A helical minibinder against a putative glutaredoxin

A protein surface that mixes oily and charged side chains poses a double problem: a partner must cover the nonpolar groups closely while leaving the polar ones with water or a suitable counterpart. The target here, a putative glutaredoxin from Candidatus Dojkabacteria, presents such a surface, with methionine, phenylalanine and leucine lying among arginines. All structures and outcomes below are computed, and experiments might show different effects on binding.

Target sequence: MNVRDDITKITMYSTSWCGDCVRARMFFDRFKIDYIEVDIEEQPDAEMVMRQLSGGRRSVPTIHIEYKDNAPADLLIEPDFNELAKTFLL

Starting binder, 89 residues: MRRRRRSRSRRRRRYYRRIIRDVVDWILEVLESGSLSTELLEIVVEWAVDIAKEFGLEWLLEKVKEILEKNNPELAEYFEKVIKEFKAE

Structure prediction before any mutation:
Amino acid sequence: MNVRDDITKITMYSTSWCGDCVRARMFFDRFKIDYIEVDIEEQPDAEMVMRQLSGGRRSVPTIHIEYKDNAPADLLIEPDFNELAKTFLL
Amino acid sequence: MRRRRRSRSRRRRRYYRRIIRDVVDWILEVLESGSLSTELLEIVVEWAVDIAKEFGLEWLLEKVKEILEKNNPELAEYFEKVIKEFKAE
Repeated sequence: MNVRDDITKITMYSTSWCGDCVRARMFFDRFKIDYIEVDIEEQPDAEMVMRQLSGGRRSVPTIHIEYKDNAPADLLIEPDFNELAKTFLL
Repeated sequence: MRRRRRSRSRRRRRYYRRIIRDVVDWILEVLESGSLSTELLEIVVEWAVDIAKEFGLEWLLEKVKEILEKNNPELAEYFEKVIKEFKAE
């Protein structure tokens, strides 16, 4: 299993023009990782949620990861390929 | 998405090309590390092949073969078929 089966939901807060967001999309698509993308310029309430998760930052991409059995969620802020691989593949 | 400007489309294409360079660099780095499981190794190698086909990058396939010869000789022999098929197309 290349993708962690304990993950129940992945939400990526993004914008359409963000280069680092393209990186994350390509990674998720290549490894067939299902995620929900929320464009914070199109959904103003989503920006507020993202900033609350990140402690006030407006950094994209911000990736929120929820787990089975009420395990504590994780948050990735502007991850590179190594961080993405470490989190989702290894 | 409803508002479309020509400069935004051109900017997305420029970002895409930059990201492809980053993907290629990461692929080569992680392959050289020798730390991937067999399943992940196959996915990463397949990604390199897809990129090489899309952008006509024979040099990328030759580099991947070079790395595999050092780290995974058995897979390198299989990969020679991939390179031959690429050149035939």

The binder starts with two helices against the target. The first carries I19, V23 and W26, along with D22, which pairs with target R23. The second carries L40, I43 and W47, along with D50, which pairs with target R30. Each candidate makes one replacement in the current lead, the best design so far, and is judged against it.

The first candidate is I43->V, at a second-helix residue that rests on target F31. The predicted verdict is a loss. No reliable bound arrangement emerges, so new contacts cannot be read, but valine is one carbon smaller and may fall short of the ring.

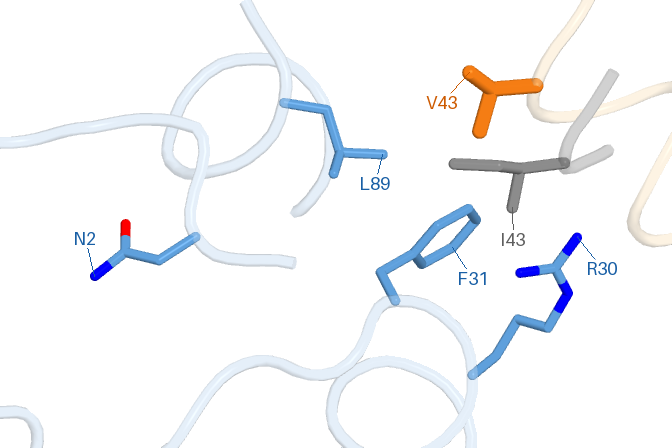
I43->V near target R30, F31 and L89, with the old side chain gray, the new one orange and target residues blue. Dashes in these pictures mark polar contacts in a single prediction; a bond that most other predictions lack is treated as absent in the text.

I20->L alters a first-helix residue that only grazes target M26. Versus the current lead, this variant is probably the weaker binder. Its placement is uncertain, and so marginal a contact does not explain the result.

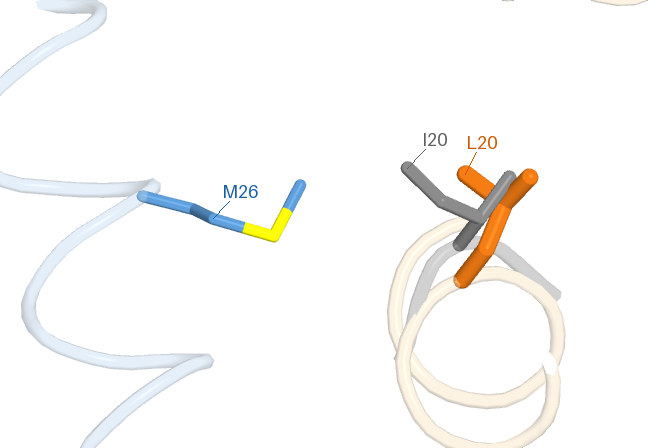
I20->L beside target M26.

L40->E changes a second-helix residue lying against target L89. Predicted affinity is greatly reduced, and the model finds no dependable pose. A carboxylate is costly to strip of water, and a leucine neighbour would offer it no compensation.

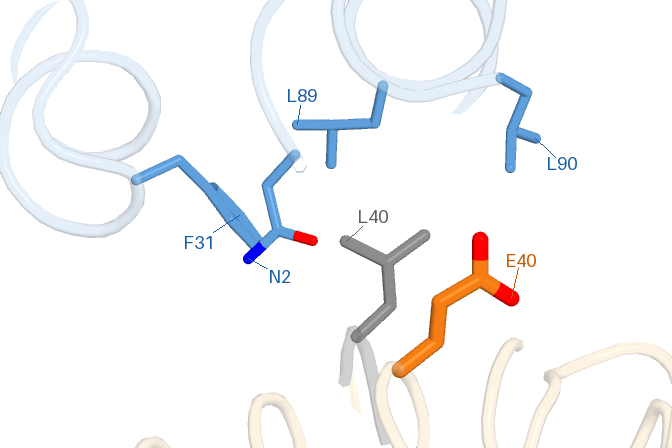
L40->E laid onto the earlier pose, with target F31, L89 and L90.

V23->L acts on the first helix, where valine touches target M26 and F81. The computed effect on binding is a large improvement, and this becomes the current lead. The pose shifts: L23 keeps F81 but leaves M26, and binder I19 gains contact with target G19. Leucine's longer reach and greater liking for helices may both help the binder settle.

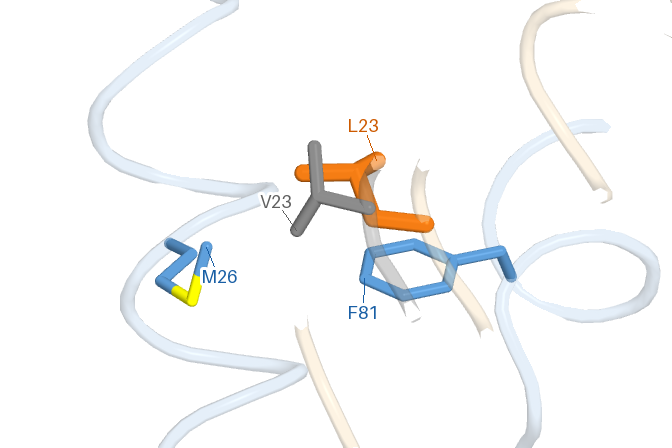
V23->L with target M26 and F81.

I19->L rearranges a first-helix side chain that spans target G19, V22, R23, M26 and F81. The predicted verdict is neutral, so I19 stays. Leucine keeps these contacts except G19, whose backbone now forms a hydrogen bond with binder Y15. Either isomer seems able to cover this stretch.

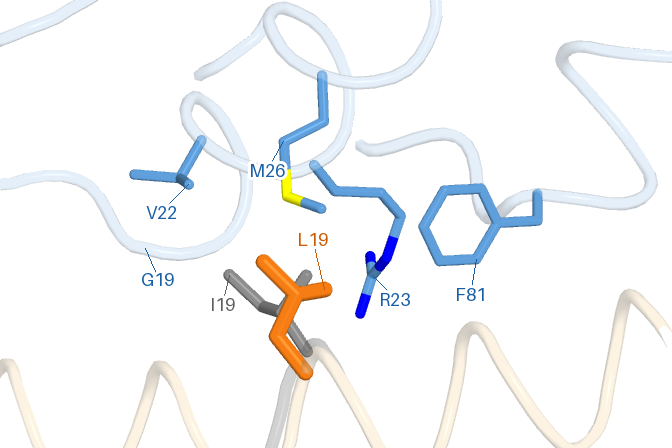
I19->L with target G19, V22, R23, M26 and F81.

L23->F puts an aromatic ring where leucine meets target F81. This variant is probably a much weaker binder than the current lead. It has no trustworthy pose, and a plausible reading is that the space suits leucine but cannot take a broad, rigid ring.

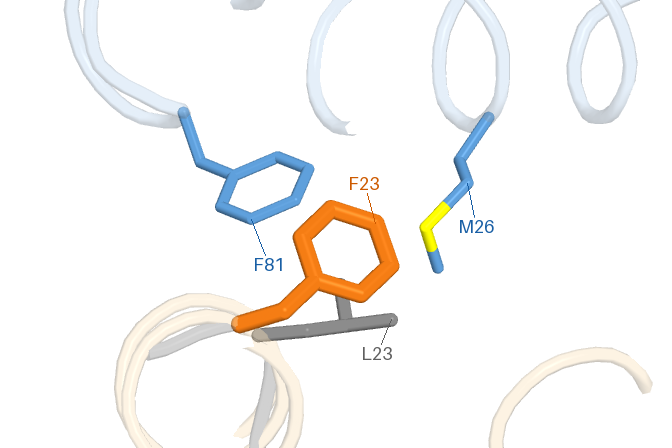
L23->F laid onto the earlier pose, with target M26 and F81.

W26->I replaces a first-helix tryptophan that lies against target F31, F81, N82 and A85 and hydrogen-bonds to N82. Affinity is expected to fall sharply. No convincing complex is modelled. Isoleucine is nonpolar too, but probably cannot span what the indole covers, and its side chain offers no hydrogen bond.

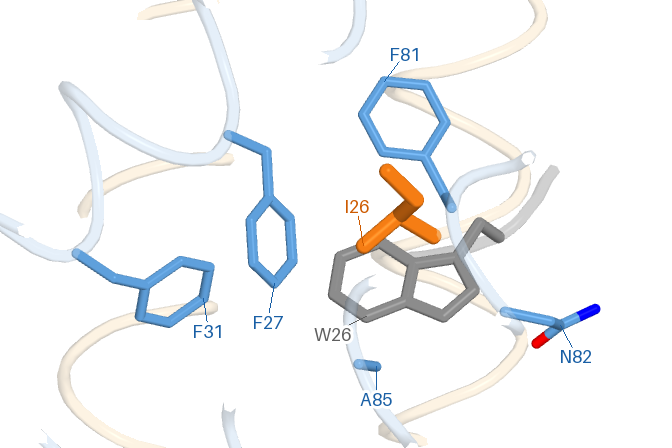
W26->I laid onto the earlier pose, with target F27, F31, F81, N82 and A85.

W47->F changes the second-helix tryptophan, which covers target M26, R30 and F31. The modelled effect is a large reduction in binding, with the pose left unresolved. Aromatic character alone appears insufficient, perhaps because it takes the larger indole to lie along the arginine and reach both nonpolar neighbours.

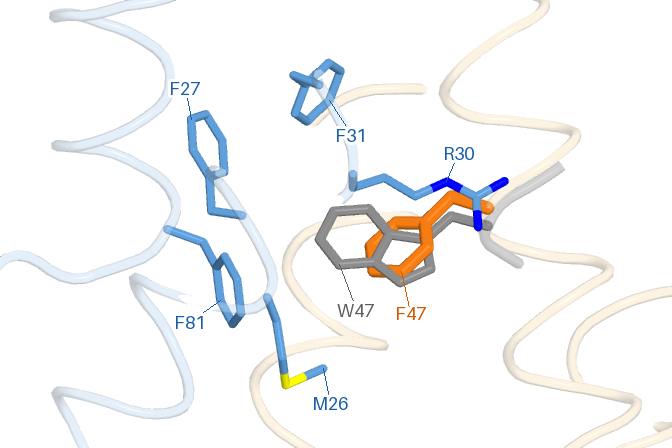
W47->F laid onto the earlier pose, with target M26, R30 and F31.

L23->M offers an unbranched chain in place of the leucine on target F81. The prediction is a loss. Methionine touches both M26 and F81, and binder R18 gains a salt bridge to target D20, so added contacts do not guarantee a better design. Holding so flexible a chain still may cost more than it returns.

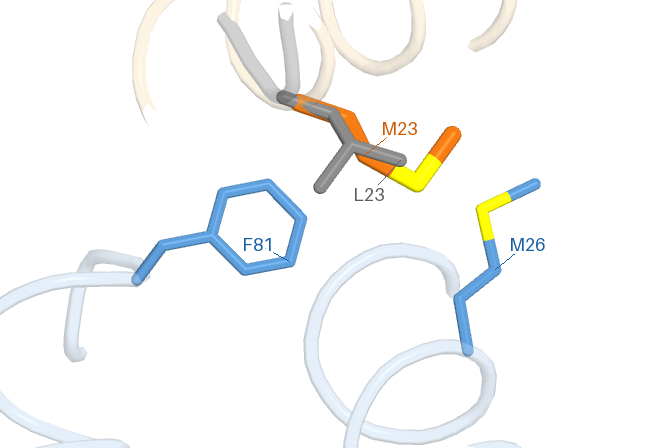
L23->M with target M26 and F81.

Y15->L removes a first-helix ring that sits against target G19. The variant probably binds far more weakly than the current lead, and its position on the target is unclear. Glycine leaves the backbone exposed, which a flat ring may cover better than a branched chain can.

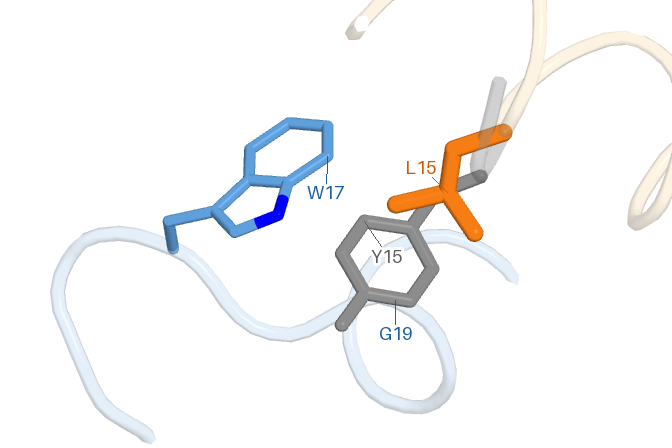
Y15->L laid onto the earlier pose, with target W17 and G19.

Y15->R exchanges the same tyrosine on target G19 for a long, charged residue. Predicted affinity is greatly reduced, again without a settled pose. Since nonpolar and cationic substitutes both fare badly, the tyrosine's ring or hydroxyl seems to matter.

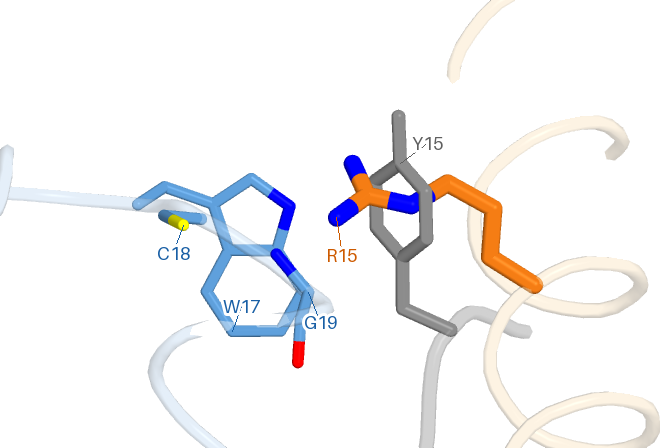
Y15->R laid onto the earlier pose, with target W17, C18 and G19.

W47->Q places a polar amide where the indole meets target M26, R30 and F31. The computed effect on binding is a large reduction. Q47 touches R30 and F31 and hydrogen-bonds to the R30 backbone, but the pose shifts. Binder Y16 and I20 now reach M26, and E54 pairs with R30. Meanwhile binder I19 leaves G19, L40 leaves F31, and D22 loses its salt bridge to R23. The new interactions apparently cannot make up for the indole's broad surface.

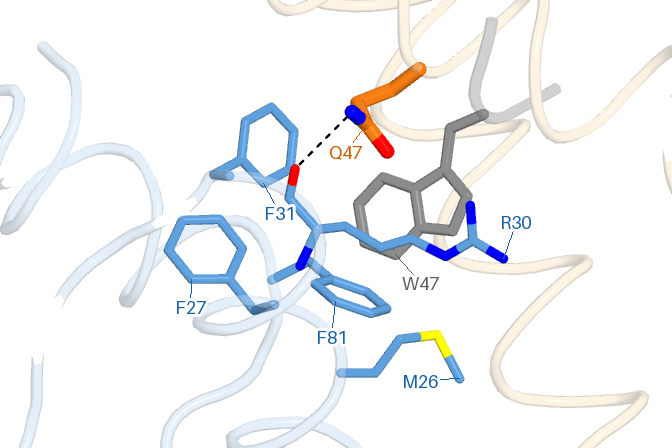
W47->Q with target M26, R30 and F31.

A52->G removes a methyl group from a second-helix residue with no lasting target contact. The predicted verdict is a gain, and the replacement joins L23 in the current lead. G52 makes no steady contact either, but binder R18 pairs with target D20, and the binder's loop residue L36 reaches target L89 and L90. Glycine usually destabilizes helices, so the benefit is presumably indirect, perhaps a small adjustment in how the helices sit together.

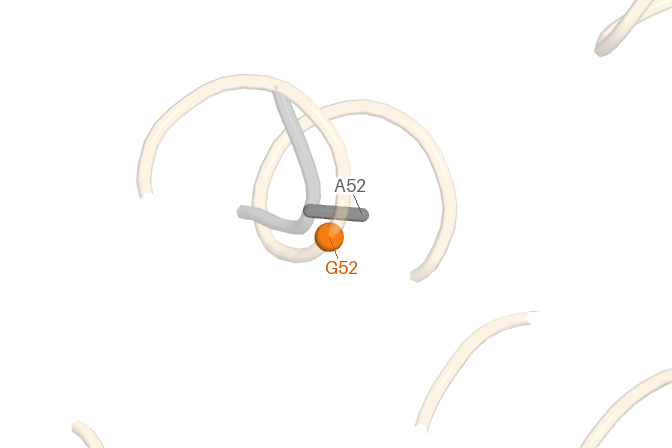
A52->G, with no target residue near enough to be drawn.

R8->F alters a binder loop residue that merely brushes target W17. Versus the current lead, this is probably an equally good binder, and it is not kept. The ring finds no stable partner, and binder I19 loses contact with target G19 at little apparent cost.

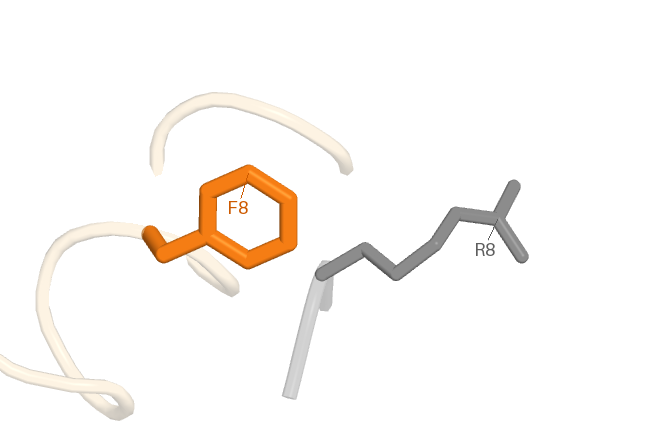
R8->F with the old binder laid onto the new pose and no target residue near enough to be drawn.

E29->Q turns an acid into an amide on the first helix, where glutamate has only a glancing contact with target N82. Predicted affinity improves, and the replacement is carried into the current lead. Q29 hydrogen-bonds to N82, while binder W26 gives up its own bond to that residue and I19 loses contact with target G19. An amide can both donate and accept hydrogen bonds and is easier to desolvate than a carboxylate, which may make it the better partner for asparagine.

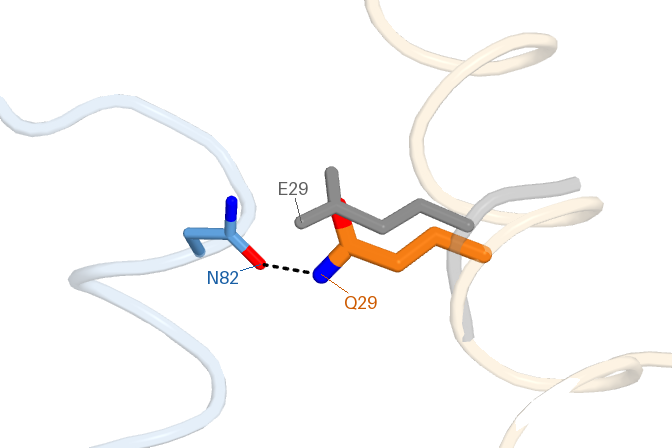
E29->Q with target N82.

R8->E reverses the charge of the loop arginine, which has no steady target contact in this lead. The expected effect on binding is neutral, and R8 remains. Glutamate also stays unengaged, consistent with a position outside the working interface.

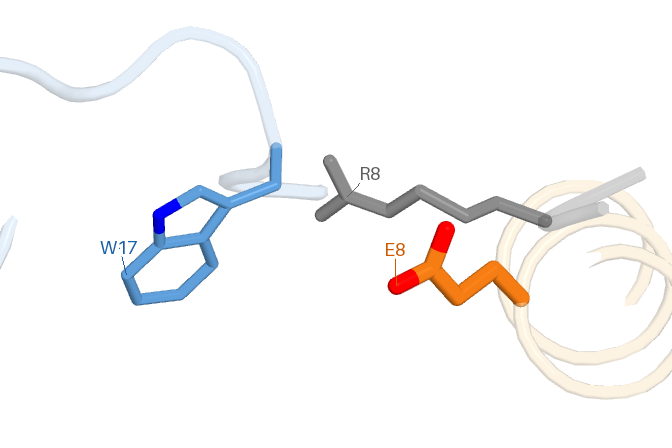
R8->E near target W17.

W47->T puts a small, beta-branched residue in place of the tryptophan on target M26, R30 and F31. The predicted verdict is a loss. Threonine retains only R30, and binder I43 loses its contact with that arginine, although W26 regains its hydrogen bond to target N82. As with phenylalanine and glutamine, the likely shortcoming is too little surface to cover the patch.

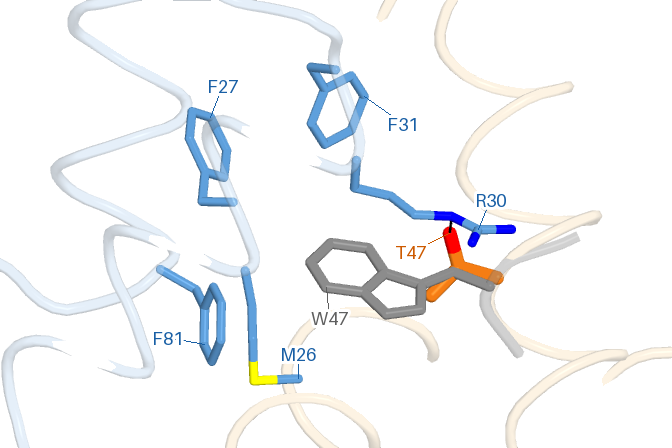
W47->T with target M26, R30 and F31.

The best design overall carries V23->L, A52->G and E29->Q. It is predicted to bind far better than the starting design, and its interface is modelled with confidence.

Final binder: MRRRRRSRSRRRRRYYRRIIRDLVDWILQVLESGSLSTELLEIVVEWAVDIGKEFGLEWLLEKVKEILEKNNPELAEYFEKVIKEFKAE

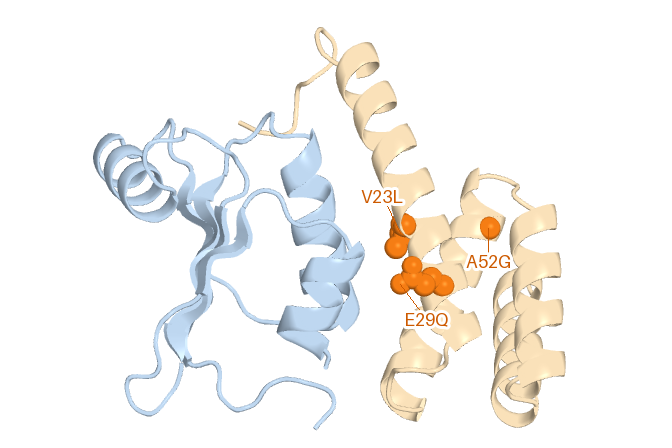
The whole final complex, with the target pale blue, the binder pale orange and the side chains that differ from the start as orange spheres.

For this target, the predictions favor a closely fitted nonpolar centre built on two binder tryptophans. W26 lies against target F27, F31, F81, N82 and A85, and W47 covers M26, R30 and F31. Around them, the preferred binder residues are leucine at 23 against target F81, isoleucine at 43 against R30 and F31, leucine at 40 against F31 and L89, and tyrosine at 15 over G19. Position 19 accepts isoleucine or leucine, while isoleucine is favored at 20 for reasons the contacts leave open.

At the rim, the predictions favor a neutral amide at binder position 29 for target N82. The best model also pairs binder R18, D22 and D50 with target D20, R23 and R30 respectively, although none of these salt bridges is tested directly and R18 lies near the like-charged target R23. Glycine at binder position 52 appears to help from a distance, and position 8 tolerates quite different side chains. The changes to avoid, by these predictions, are shrinking either tryptophan or I43, placing an acid at 40, replacing Y15 with leucine or arginine, and filling position 23 with a shorter, bulkier or more flexible side chain than leucine.